Designing a nanobody against Fe2+ transport system protein A

The target is Fe2+ transport system protein A from Rhodospirillales: MIDDCNDCCGDTKNDKTLADLKAGEQSTIICISGDDSLKRRLSSMGVVKGTQISLDRKAPLGDPRAYELMGYKLSLRQAEAKQIVIEG

The starting nanobody, numbered sequentially along its chain: QVQLQESGGGLVQAGGSLRLSCAASGRTFGIDTMGWFRQAPGKEREFVAAVSLRNGKTYNADSVKGRFTISRDNAKNTVSLQMNSLKPEDTAVYYCAAIVYDEDTGEYEAYWGQGTQVTVSS

This is the structural model for those sequences.
């Protein structure tokens, strides 16, 4: 199943993720590299390919961190954020 | 609970236009954002457009910028998606979503419509 399982999110080792987003920075979600459970949970909250997402300029450091998407705020643990690939 | 009713889907020729509408009913006072997502056969669901009901700010996916316009009805919790210059790659089931703040949990929750089919033929 090598040929079709990785079409969603190829090799992500060098990809920028949501965990790399800096305060005040905005990017677009490319894919989610986690398992199906994580993908379903994030999808149910609108965290999918094409969603624009940012980290508040005044966001405190720590875990979880508050992100903003589509006009509302969503807290994500950094372990989750590392599996959300964004544009560089 | 929030219920969402989509309308406006159908079959259209490439280059044509369609207008989707989504009306929210039920406990709508807590809706912060409404938007559209789509899912084509064999693909993952993707974001299309959204509008904040708090301040009217809109968000568009890069793949539809300049072709699709989301707007809100000035009277109610209703949003519309004007889709122009349609391409076969826009063929998908389009889902309306509403993002609601739950004061009891302090979390946002998403509610989804049943979806409406848009088919763009060449």

All structures and binding effects here are computed predictions, not laboratory measurements.

Problem: The starting design is the template, meaning the best design so far. Its T33, in CDR1, packs against target M70 and hydrogen-bonds to that residue's backbone, while I99, in CDR3, rests on target Y72. What do T33→G and I99→L do together?

Solution: The candidate is far less likely to bind, by the model, and has no reliable pose. Glycine cannot make threonine's side-chain contacts, but either replacement could be responsible.

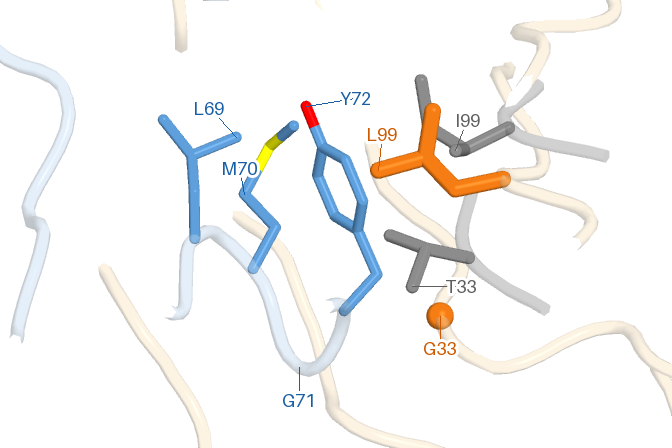
T33→G and I99→L near target M70 and Y72, with old side chains gray, new ones orange and target residues blue. Each close-up shows one of several predicted models, with close polar atoms joined by dashes; the discussion ignores those that don't recur across predictions.

Problem: Binder Y59, in CDR2, lies against target M70 and G71 and hydrogen-bonds to the G71 backbone. How does Y59→F fare?

Solution: Predicted binding is reduced. Phenylalanine keeps the packing but lacks the hydroxyl, so the lost hydrogen bond is the likely cost.

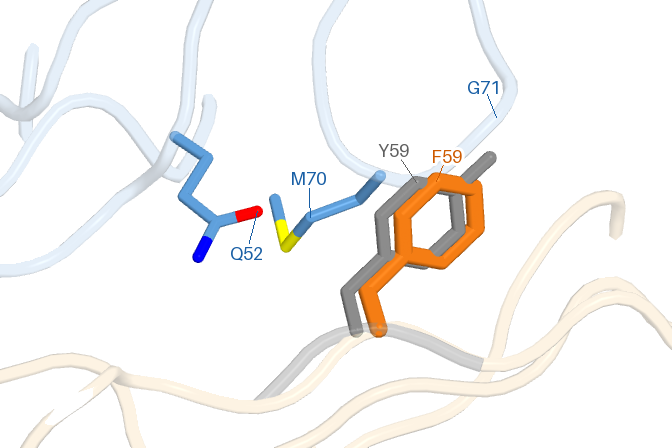
Y59→F beside target Q52, M70 and G71.

Problem: In CDR3, Y108 packs against target Y72 and K73. What follows from Y108→K?

Solution: The modelled interface deteriorates sharply. Lysine keeps only the Y72 contact, and binder W112 loses its hold on target S44, although binder R54 gains a hydrogen bond to the target's G71 backbone. A positive charge may sit poorly so near target K73.

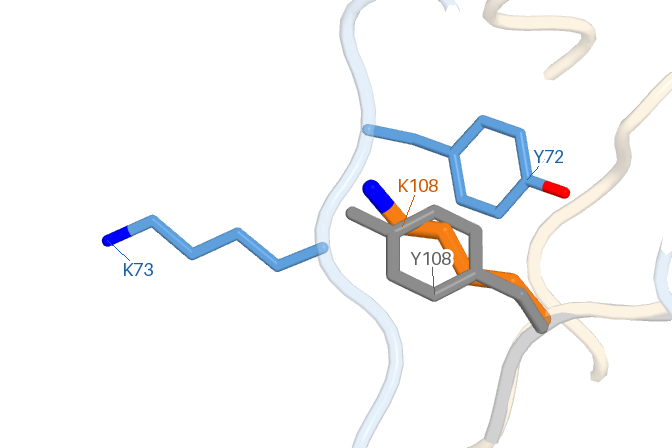
Y108→K with target Y72 and K73.

Problem: A110, also in CDR3, only grazes the target's helical S44 and M45. What is the effect of A110→E?

Solution: It is predicted to be strongly deleterious, and the model finds no convincing complex. Glutamate is probably too long or too charged for a spot against methionine.

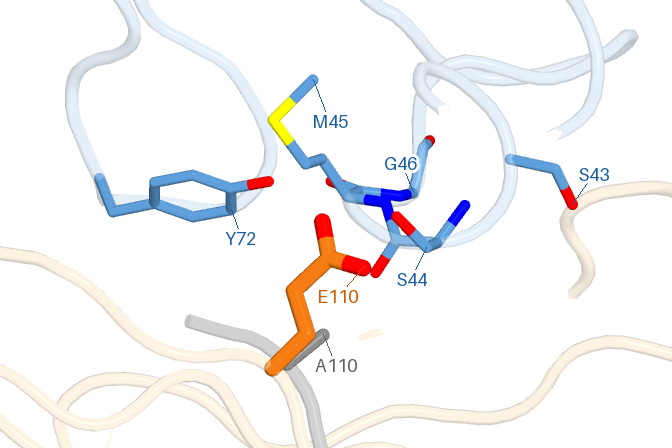
A110→E, overlaid on the template's pose, near target S44 and M45.

Problem: Binder T33 holds target M70, and I99 touches target Y72. What about T33→R with I99→L?

Solution: This pair comes out far behind in the prediction, without a dependable pose. Arginine may crowd the M70 loop, though leucine's share cannot be separated.

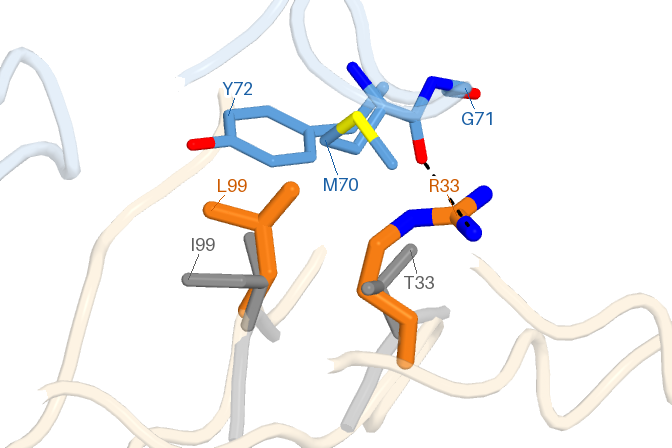
T33→R and I99→L near target M70, G71 and Y72.

Problem: Binder Y59 offers a ring and a hydroxyl to target M70 and G71. How does Y59→N compare?

Solution: Predicted binding is greatly reduced, and the placement becomes uncertain. Asparagine can hydrogen-bond, but it is probably too short to supply either tyrosine's reach or its packing.

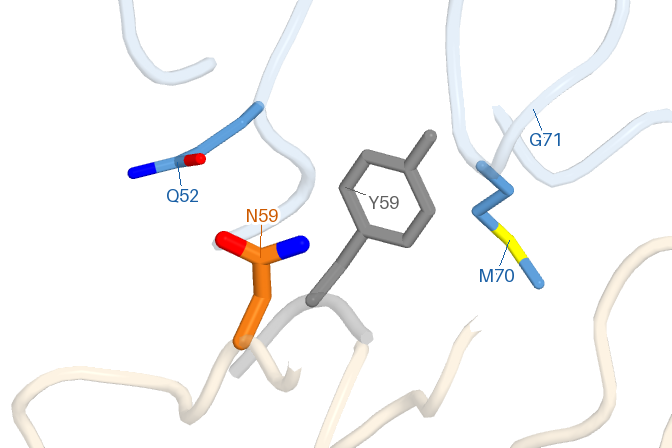
Y59→N beside target Q52, M70 and G71.

Problem: D32, in CDR1, has no consistent target contact, while binder Y108 leans on target Y72 and K73. What happens with D32→E and Y108→M?

Solution: The candidate is more likely to bind, by the model, and becomes the template. E32 brushes target G71 and Y72, M108 packs on Y72, and binder A110 now settles against target M45. Methionine gives up the K73 contact just as lysine did, but adds no charge, which may explain the difference. Neither replacement can be credited alone.

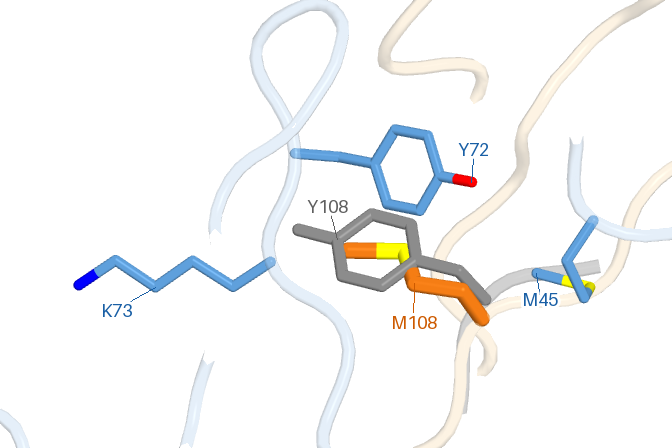
Y108→M with target M45, Y72 and K73.

Problem: Binder T33 still packs and hydrogen-bonds at target M70. What does T33→E do by itself?

Solution: The modelled interface deteriorates badly, leaving no trustworthy pose. Threonine's compact shape and hydroxyl seem to suit the M70 backbone, whose carbonyl would be a poor partner for a carboxylate.

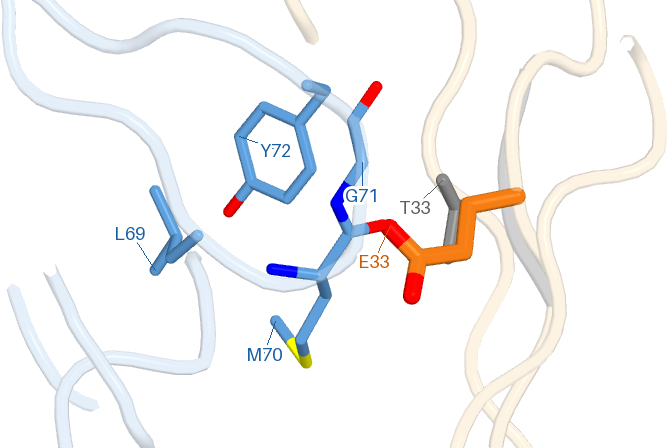
T33→E, overlaid on the template's pose, near target M70 and G71.

Problem: Binder I99 packs only against target Y72. What comes of I99→F?

Solution: Predicted binding is improved, and F99 is carried forward. The ring reaches target G46 and M70 as well as Y72, apparently filling space that isoleucine leaves open. Elsewhere, binder E44 gains packing on target K39, while binder Y59 and A110 lose packing on target G71 and M45, respectively.

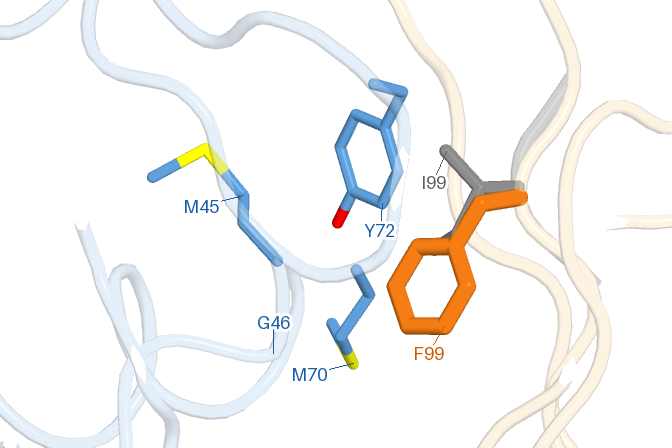
I99→F among target M45, G46, M70 and Y72.

Problem: In this template, neither E32 nor CDR2's K57 touches the target consistently. How do E32→I and K57→R perform?

Solution: The pair is predicted to be neutral, so the template stays. I32 packs on target Y72 without a net benefit, and R57 finds no lasting partner.

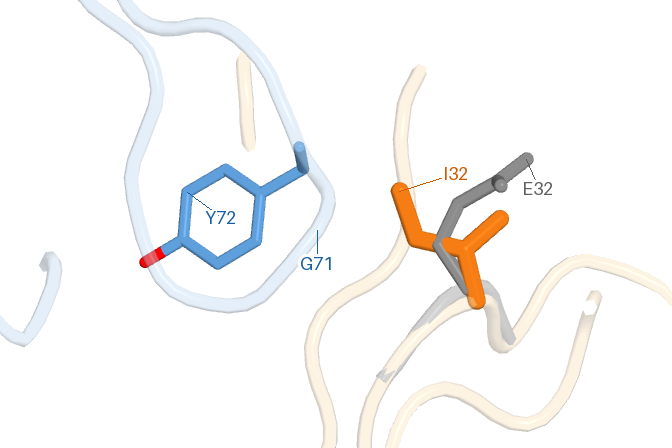
E32→I near target G71 and Y72.

Problem: Binder F99 sits against target G46, M70 and Y72. What is the result of F99→G?

Solution: The candidate falls far behind in the prediction and cannot be placed with confidence. Removing the ring presumably leaves a cavity and may loosen CDR3.

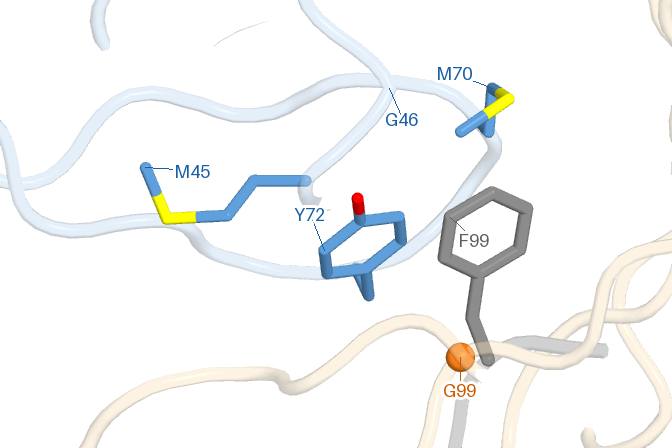
F99→G among target M45, G46, M70 and Y72.

Problem: D104, in CDR3, has no stable contact with the target. What does D104→E do?

Solution: Predicted binding is essentially unchanged, and the template is kept. Glutamate preserves the charge and likewise makes no steady contact. Binder F99 picks up target M45, while binder E44 loses its packing on target K39.

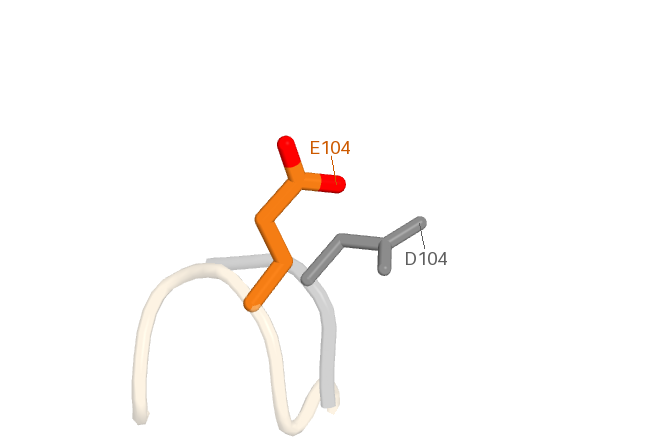
D104→E, with no target residue close enough to be drawn.

Problem: A50, in CDR2, packs its methyl group against target M70. How does A50→Q turn out?

Solution: It is predicted to be highly deleterious. Glutamine still touches M70, but binder Y59 loses both its M70 packing and its hydrogen bond to target G71, and rests on target Q52 instead. The longer side chain appears to displace that tyrosine.

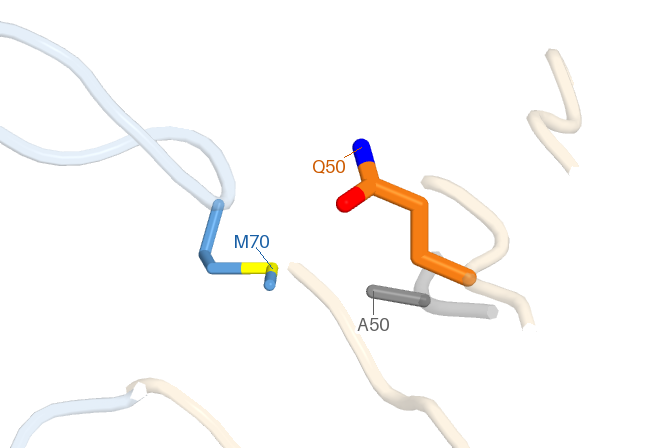
A50→Q beside target M70.

Problem: Binder A110 again makes only glancing contact with target S44 and M45. What about A110→P?

Solution: The modelled interface improves, and this candidate becomes the template. Proline packs against both residues, while binder F99 reaches target M45 and Y59 regains its packing on target G71. Unlike glutamate, proline is compact and nonpolar, which likely suits this helix face, and it may also stiffen CDR3.

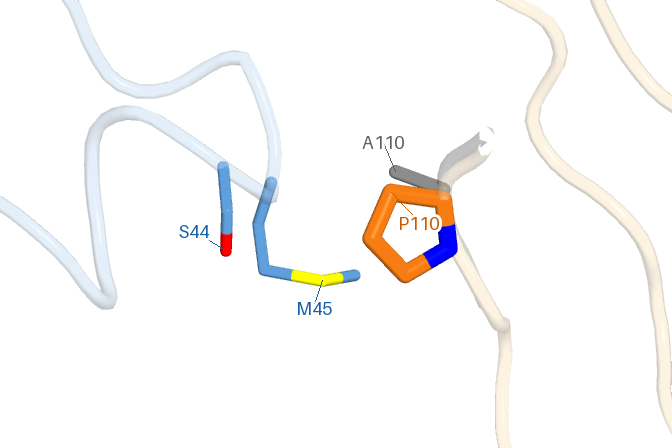
A110→P against target S44 and M45.

Problem: Binder T33 holds target M70, and F99 now spans target M45, G46, M70 and Y72. What do T33→S and F99→L yield?

Solution: By the model, binding is much less likely, and no credible pose emerges. Serine keeps a hydroxyl but loses a methyl, and leucine is smaller than phenylalanine, so packing could suffer at either site.

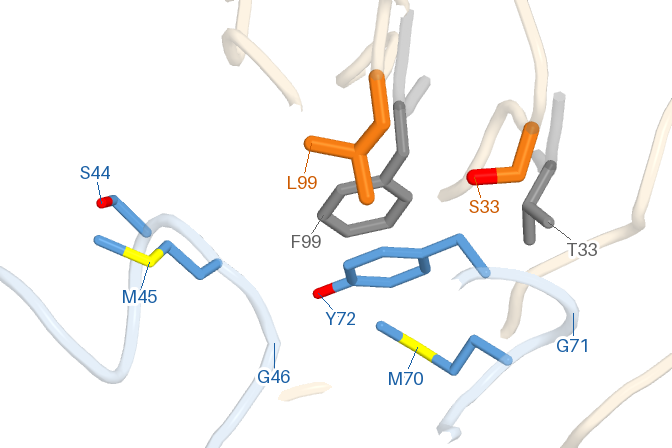
T33→S and F99→L near target M45, G46, M70 and Y72.

Problem: Binder T33 and A50 both touch target M70. What follows from T33→Y with A50→T?

Solution: Predicted binding drops steeply, and the complex is left unresolved. Both replacements add bulk around M70, so crowding by one or both is plausible.

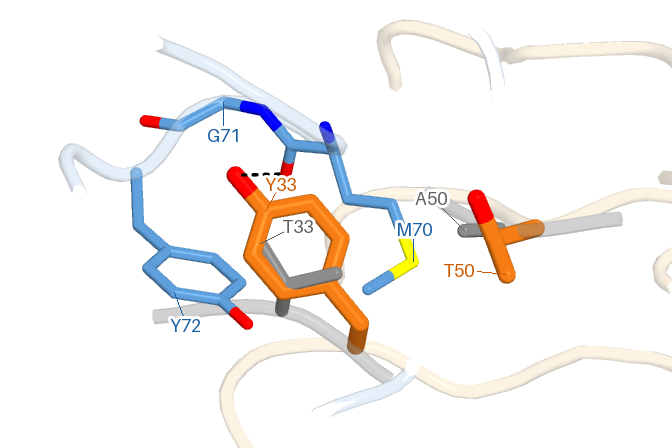
T33→Y and A50→T around target M70, G71 and Y72.

Problem: Binder F99 packs among target M45, G46, M70 and Y72. How does F99→Y fare?

Solution: It comes out about level in the prediction, so F99 stays. Tyrosine keeps the packing on M45, M70 and Y72 and hydrogen-bonds to the backbone of target S44 and G46. Those bonds may only repay the cost of taking a hydroxyl out of water.

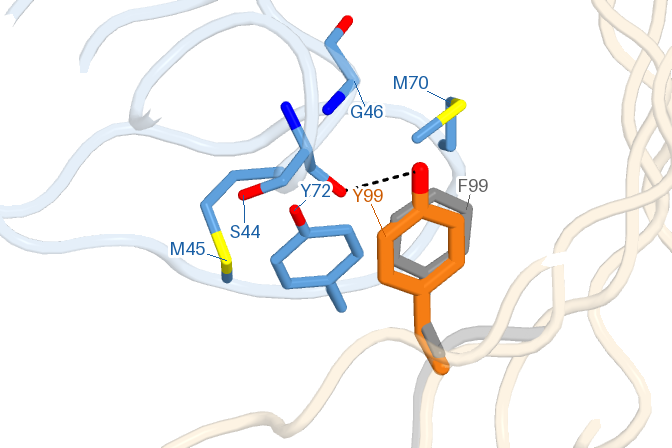
F99→Y with target S44, M45, G46, M70 and Y72.

The best design carries D32→E, I99→F, Y108→M and A110→P. It has a confidently modelled interface and is predicted to be far more likely to bind than the start: QVQLQESGGGLVQAGGSLRLSCAASGRTFGIETMGWFRQAPGKEREFVAAVSLRNGKTYNADSVKGRFTISRDNAKNTVSLQMNSLKPEDTAVYYCAAFVYDEDTGEMEPYWGQGTQVTVSS

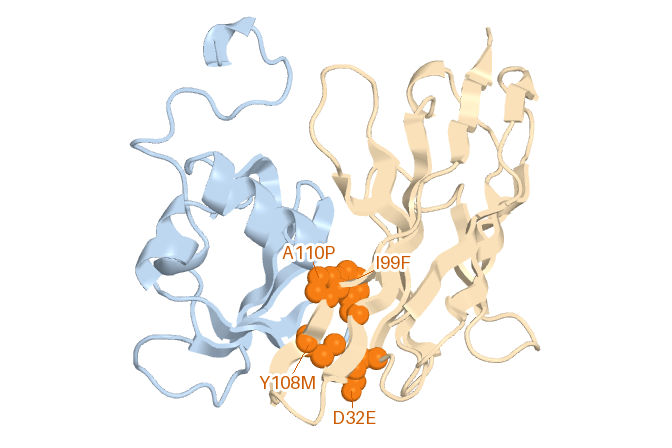
The final complex, with the target pale blue, the binder pale orange and side chains that differ from the start as orange spheres.

The predictions favor a close fit around the target's M70 loop, with threonine at binder position 33, a small side chain at 50, and tyrosine at 59 to hydrogen-bond to the target's G71 backbone. Position 99 does best with an aromatic ring, phenylalanine or tyrosine, between target M45 and Y72. Proline at 110 suits the S44–M45 helix face, and uncharged methionine is accommodated at 108. Positions 32, 57 and 104 seem more tolerant.

The nanobody framework also contributes, though no candidate tests it. F37 packs on target G46, V48 and M70, F47 pairs its backbone with target K49, E44 forms a salt bridge with target K39, and W112 holds target S44. The model disfavors glutamate at binder positions 33 and 110, lysine at 108, added bulk at 50, and loss of the hydroxyl at 59 or the ring at 99.